Q: The target is UPF0235 protein IRI77_36870 from Bryobacterales.

Target sequence: MDLDALRNSLKTDGRLALQIRVIPKSPKTQWAGELGDGSLKVKLAAVPEKGKANEELIRFLAGEFGVRRQQVEIVAGATNPHKQVRIIA

Starting minibinder: SIKEIIKQIIRNLPRNQFRALLEALARQAKSPEDKKRVRRLFNYMFAYVEDEEKAEVIFSAYEELSQ

A model of the two together, with the target as the first chain:
């Protein structure tokens, strides 16, 4: 997984879309690797209830890409462990 | 440019035709390299889609491609 390439793509295009697979109930929110389909795994320090996990994911991604929370949107899969996220710079 | 053509398809193609196109792309992608290309295309579409129903169509087609 190459975070710098993703950050550069966001900077170049002004937008970035990510396929995220979340793993809730983790001790720490962190990247957990890349899957064969290009999805990125994220361990979340949050219970699996959709409001909590989604809030924690948005907080984490905003920090990782240096953007505000309102610049991160779950565009599909809000109630699914597989989520489509969009970041707008 | 190709990027502008993709944006026009997202905006202008009716929902049923949009779904049919994306499902066909996912079904026709056989090799690992073709699947990578189609996944990249679908992720690009997610960056620009405004219509909620079209966003769900892209998500469903992405899931089909991953099976």
């Amino acid at each position: 997984m190459d975070l710098d390439a993703l950050r550069n793509s966001l900077k170049t295009d002004g937008r970035l879309a990510l396929q995220i697979r979340v793993i809730p109930k983790s001790p720490k929110t962190q990247w957990a690797g890349e899957l064969g389909d290009g999805s990125l795994k994220v361990k979340l320090a949050a219970v699996p209830e959709k409001g909590k996990a989604n809030e924690e994911l948005i907080r984490f991604l905003a920090g990782e890409f240096g953007v505000r929370r309102q610049q991160v949107e779950i565009v599909a899969g809000a109630t699914n462990p597989h989520k489509q996220v969009r970041i707008i710079a | 440019s190709i990027k502008e053509i993709i944006k026009q398809i997202i905006r202008n193609l009716p929902r049923n035709q949009f779904r049919a196109l994306l499902e066909a792309l996912a079904r026709q992608a056989k090799s690992p390299e073709d699947k990578k290309r189609v996944r990249r295309l679908f992720n690009y579409m997610f960056a620009y889609v405004e219509d909620e129903e079209k966003a769900e169509v892209i998500f469903s087609a992405y899931e089909e491609l991953s099976q």

A: All structures here, and all judgments of whether a change strengthens, weakens or preserves binding, are computed rather than measured.

Q: Is the binder's N43W variant predicted to be an improvement or a regression?

A: A regression. N43, in the binder's third helix, only grazes the target's A17, Q19 and Q84. With tryptophan there, the binder has no reliable placement, perhaps because the large ring system cannot fit against these strands.

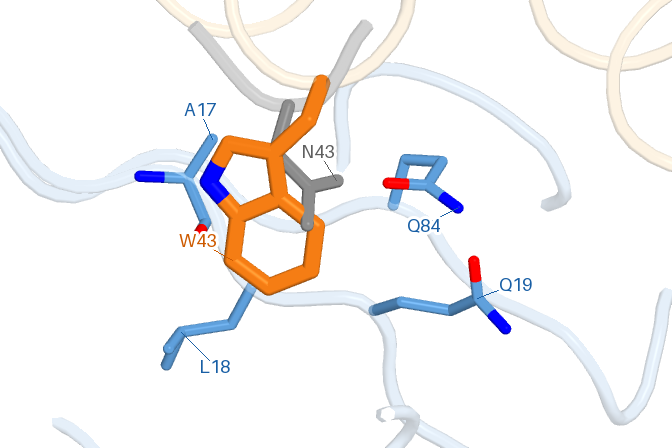
N43W beside the target's A17, L18, Q19 and Q84, with the old side chain gray, the new one orange and target residues blue. These views use one predicted model apiece and draw its polar contacts as dashes; only those that persist from model to model count as bonds in the text.

Q: Assume R39Y is introduced. Is binding predicted to drop?

A: Yes. R39, also in helix 3, lies against the target's loop residue D37 and hydrogen-bonds to its backbone. The tyrosine variant yields no dependable complex. A flexible, positive side chain probably suits this acidic loop better than a stiff ring does.

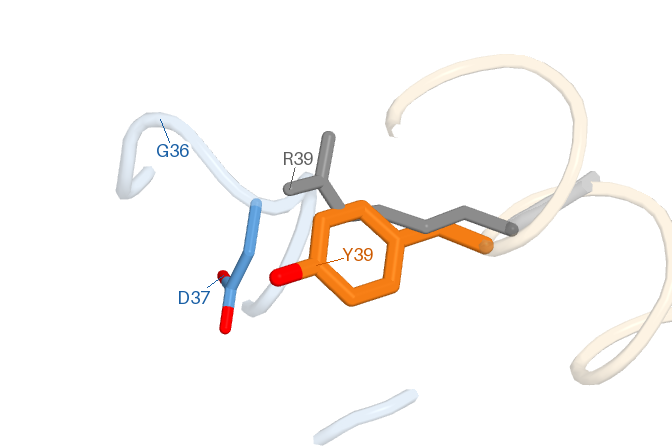
R39Y with the target's G36 and D37.

Q: Does E50K leave predicted binding unchanged?

A: No, it goes down. E50, in the loop after helix 3, forms a salt bridge with the target's R15. The lysine variant's position on the target is uncertain, but reversing the charge would plausibly turn that attraction into repulsion.

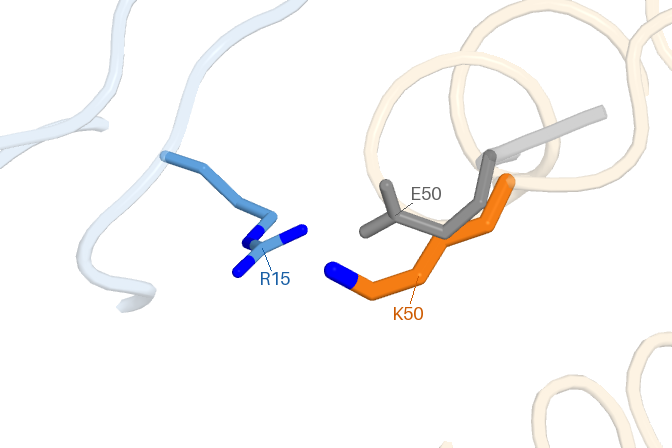
E50K with the target's R15.

Q: In the model, does A47L tighten or loosen the complex?

A: It tightens it greatly, and this variant becomes the parent sequence, on which further changes are made. A47, late in helix 3, offers only a backbone hydrogen bond to the target's R15. Leucine keeps that, adds one to the target's R86, and nestles against its R15, L16 and A17. It likely fills space that alanine leaves empty, burying nonpolar surface.

Elsewhere, the binder's E56 gains contact with the target's A76 and G77. The salt bridges from binder K3 to target D13 and from binder E50 to target R15 disappear, so neither seems essential.

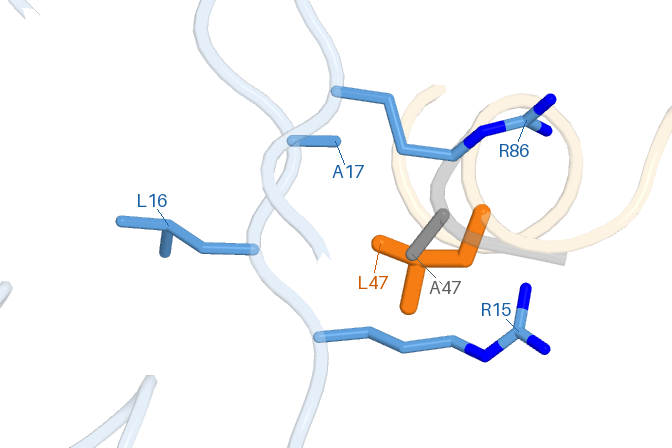
A47L with the target's R15, L16, A17 and R86.

Q: Is the E56I variant predicted to be a poorer binder than the parent sequence?

A: Yes, much poorer. E56, in helix 4, rests on the target's A76 and hydrogen-bonds to the backbone of its G77. Isoleucine's side chain cannot make that bond and finds no lasting contact, which may explain the loss. New contacts from binder N43 to target Q19 and from binder Y62 to target H82 do not compensate.

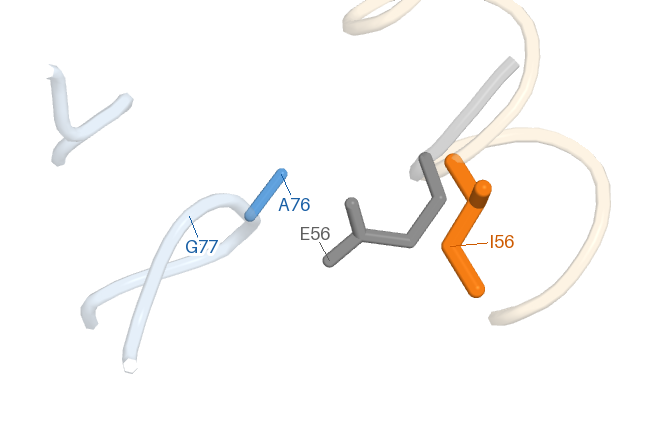
E56I with the target's A76 and G77.

Q: What's the predicted verdict on F46Q?

A: Unfavourable, with weaker binding. F46, in helix 3, sits against the target's V75 and Q84, while its backbone bonds to the target's R86. Glutamine keeps all this and adds a hydrogen bond to Q84, so the contacts alone don't explain the drop. Possibly, removing water from a polar amide here costs more than the new bond repays.

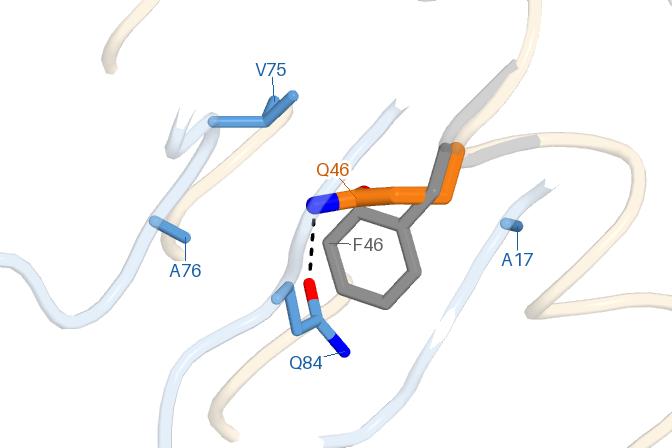
F46Q with the target's A17, V75, A76 and Q84.

Q: Does Y48L come out as a gain or a loss in predicted binding?

A: A large loss. Y48, at the end of helix 3, lies against the target's R15, whereas leucine leaves R15 and only brushes the target's R86. A salt bridge that binder E50 makes with R86 in the parent sequence also goes. Aromatic rings pair well with arginine's flat, charged group, and leucine probably cannot substitute.

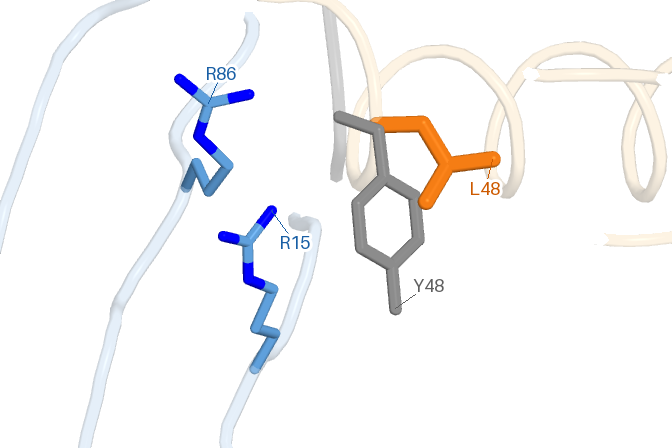
Y48L with the target's R15 and R86.

Q: Suppose L47F is made. Is binding expected to fall?

A: Yes, sharply. L47 fits against the target's R15, L16 and A17, with backbone bonds to its R15 and R86. With phenylalanine, no trustworthy arrangement emerges. Since leucine beats both alanine and phenylalanine, the space appears to suit a medium-sized hydrophobic group, with little room for a rigid ring.

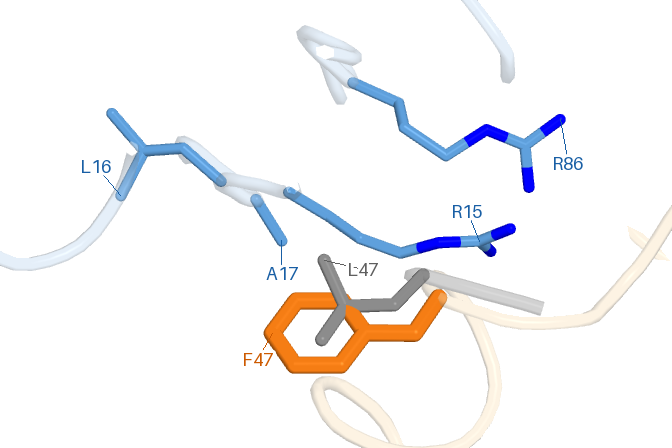
L47F with the target's R15, L16, A17 and R86.

Q: Does predicted binding stay the same with F59Y?

A: No, it goes up, and the change joins A47L in the parent sequence. F59, in helix 4, covers the target's A76, G77, N80, H82 and K83. Tyrosine stays on A76, G77 and H82, trades N80 and K83 for Q84, and hydrogen-bonds to the backbone of H82. The likely benefit is a hydroxyl that satisfies a polar group while the ring goes on burying surface.

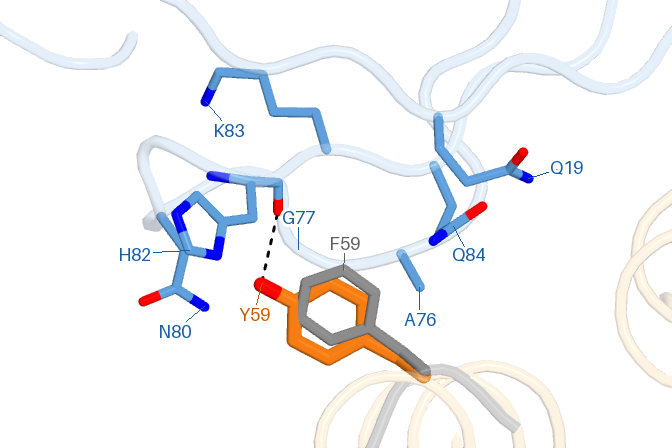
F59Y with the target's Q19, A76, G77, N80, H82, K83 and Q84.

Q: Is the modelled complex tighter or looser with K3R?

A: Neither, so lysine stays. K3, in helix 1, has no persistent target contact in this parent sequence. Arginine carries the same charge and makes none either.

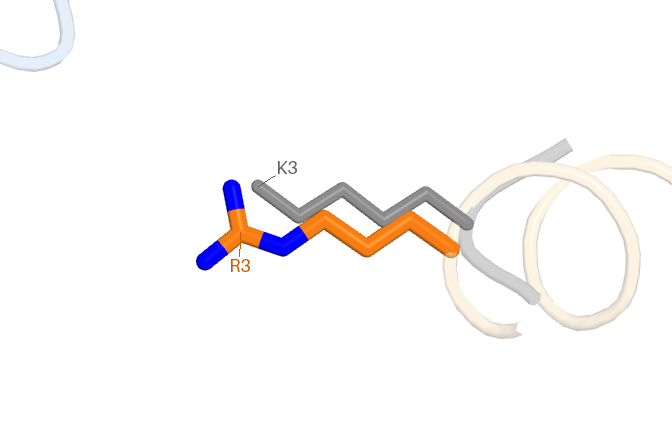
K3R, with no target residue near enough to draw.

Q: Is the N43Q variant expected to bind less well than the parent sequence?

A: No, about equally, and asparagine is retained. In this parent sequence, N43 hydrogen-bonds to the target's Q19. The longer glutamine gives up that bond and only skims the target's A17 and Q84. This suggests that the bond itself matters little and either amide is acceptable.

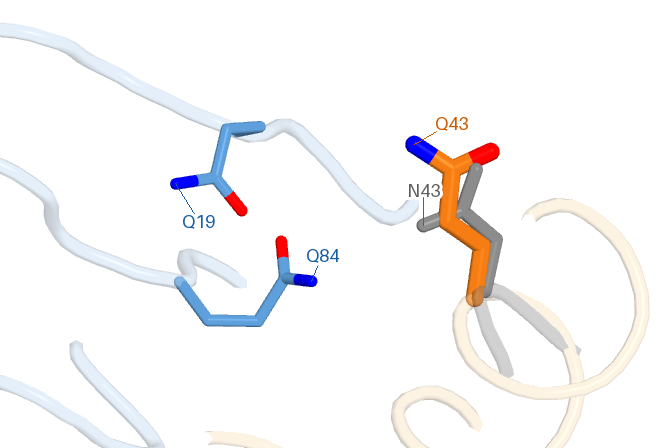
N43Q with the target's Q19 and Q84.

Q: How do the predictions judge F46V?

A: Favourably: binding improves, and the change is carried into the parent sequence. Phenylalanine here leans on the target's Q84, while valine meets its A17 instead and keeps the backbone bond to its R86.

Other contacts shift too. Binder R39 settles against target D37, binder Y62 bonds to the D37 backbone, and binder Y59 bonds to target N80. A compact nonpolar side chain may let the helices seat better. Binder E56 loses its contacts with target A76 and G77, so these are evidently dispensable in this arrangement.

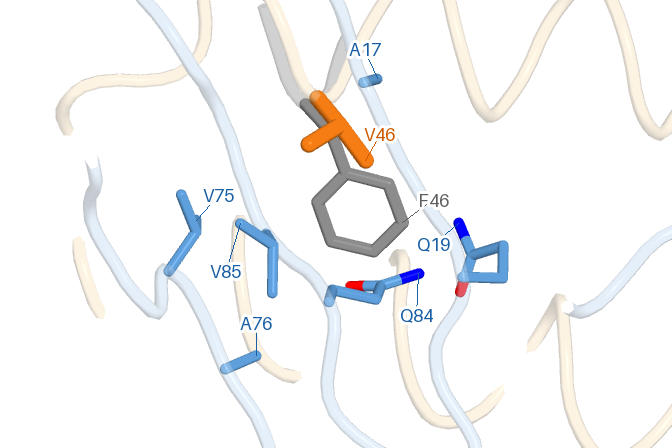
F46V with the target's A17, Q19, V75, A76, Q84 and V85.

Q: Is S31T a step forward or back for predicted binding?

A: Neither; it performs on par and is not adopted. Position 31 lies in a binder loop, where neither serine nor the slightly larger threonine engages the target consistently.

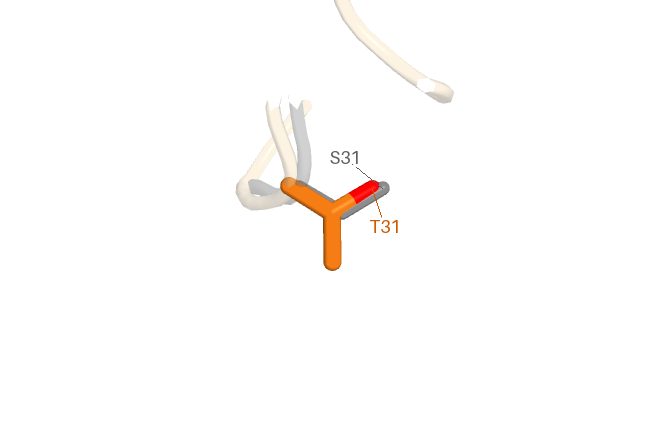
S31T, with no target residue close enough to show.

Q: If A24S is introduced, is binding predicted to weaken?

A: No, it stays about level, and alanine remains. A24, in helix 2, has no regular contact with the target, and serine's added hydroxyl finds no partner there either.

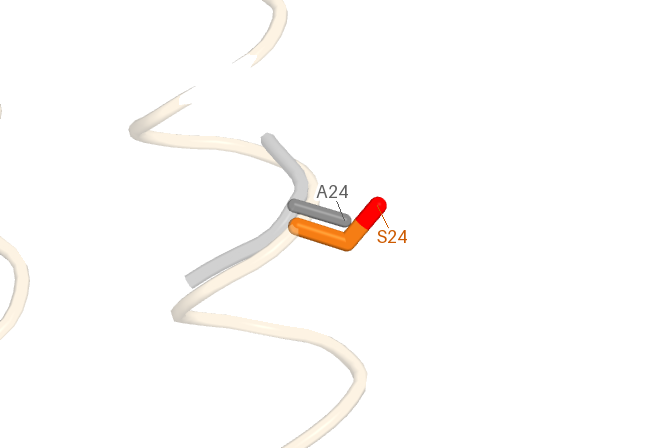
A24S, with no target residue within drawing range.

Q: Is computed binding unaffected by N43L?

A: No, it goes down. Leucine exchanges N43's hydrogen bond to the target's Q19 for contact with its A17, while binder E63 picks up a bond to Q19. Glutamine also gives up N43's bond, without penalty, so its loss is an insufficient explanation. With tryptophan also faring worse, this spot near the target's glutamines seems to prefer a modest polar side chain.

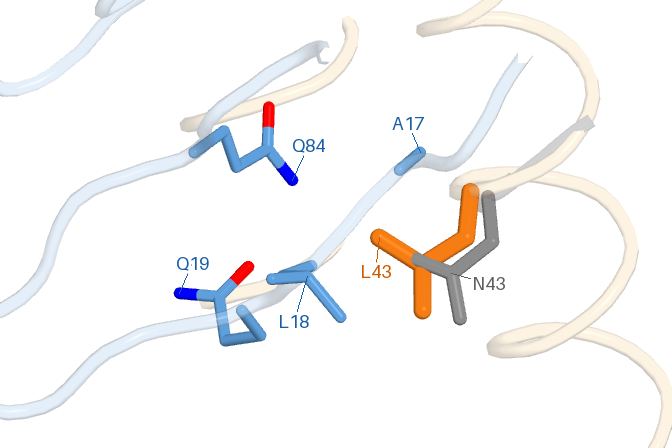
N43L with the target's A17, L18, Q19 and Q84.

Q: With V46 now in the parent sequence, does K3R tighten or loosen the modelled complex?

A: Neither, and lysine again stays. Both side chains still lack any sustained contact with the target.

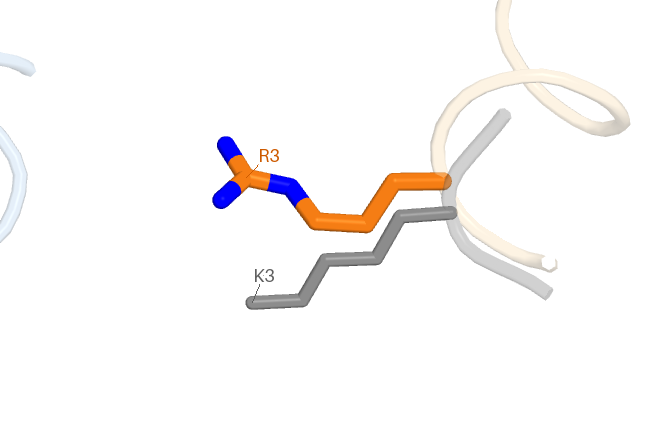
K3R in the V46 parent sequence, with no target residue near enough to draw.

Q: Is the V46A variant predicted to bind more poorly than the parent sequence?

A: Yes, far more poorly. Alanine keeps the backbone bond to the target's R86 but touches its Q84 in place of A17. A new backbone bond from binder Y59 to target Q84 does not rescue it. Alanine is probably too small to fill the space that valine occupies.

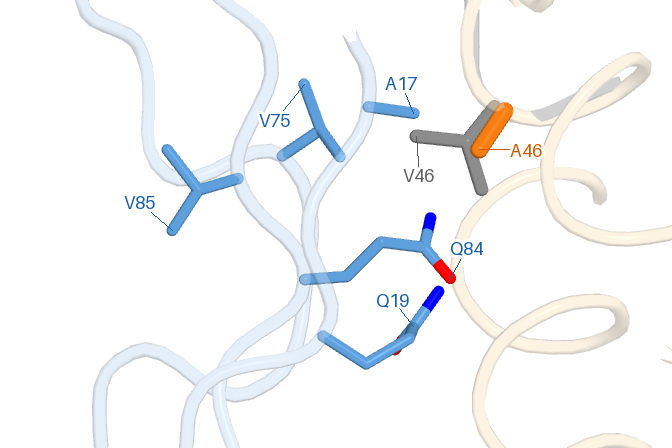
V46A with the target's A17, Q19, V75, Q84 and V85.

Q: Which design is best overall?

A: The one carrying A47L, F59Y and F46V. It is predicted to bind far better than the starting design, and its interface is modelled with confidence.

Final sequence: SIKEIIKQIIRNLPRNQFRALLEALARQAKSPEDKKRVRRLFNYMVLYVEDEEKAEVIYSAYEELSQ

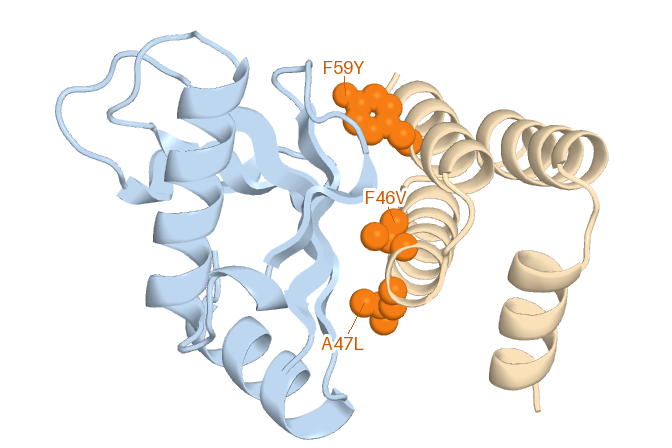
The whole final complex, with the target pale blue, the binder pale orange and side chains that differ from the start as orange spheres.

Q: What does this target want from a binder?

A: The predictions favour helices 3 and 4 laid across its strands, with closely sized nonpolar side chains at the end of helix 3. Leucine is preferred at binder position 47, against the target's R15, L16 and A17, and valine at position 46, against A17. The backbones of binder V46, L47 and V49 hydrogen-bond to the target's R86, and that of L47 also to its R15.

Around these, the predictions favour aromatic and polar groups: binder Y48 against the target's R15, Y59 bonding to the target's N80 and H82 backbone, R39 at the target's D37, and asparagine or glutamine at binder position 43. Binder Y62 contacts the target's Q19, H82 and D37, binder E63 its R21 and H82, and binder S66 its D37, though no variant tests these positions.

The predictions disfavour alanine or phenylalanine at 47, and alanine, glutamine or phenylalanine at 46. They also count against leucine at 48, tyrosine at 39, and leucine or tryptophan at 43. Lysine at 50 and isoleucine at 56 are best avoided too, although the glutamates there make no steady target contact in the final design. Conservative changes at binder positions 3, 24 and 31, away from the interface, bring no predicted gain.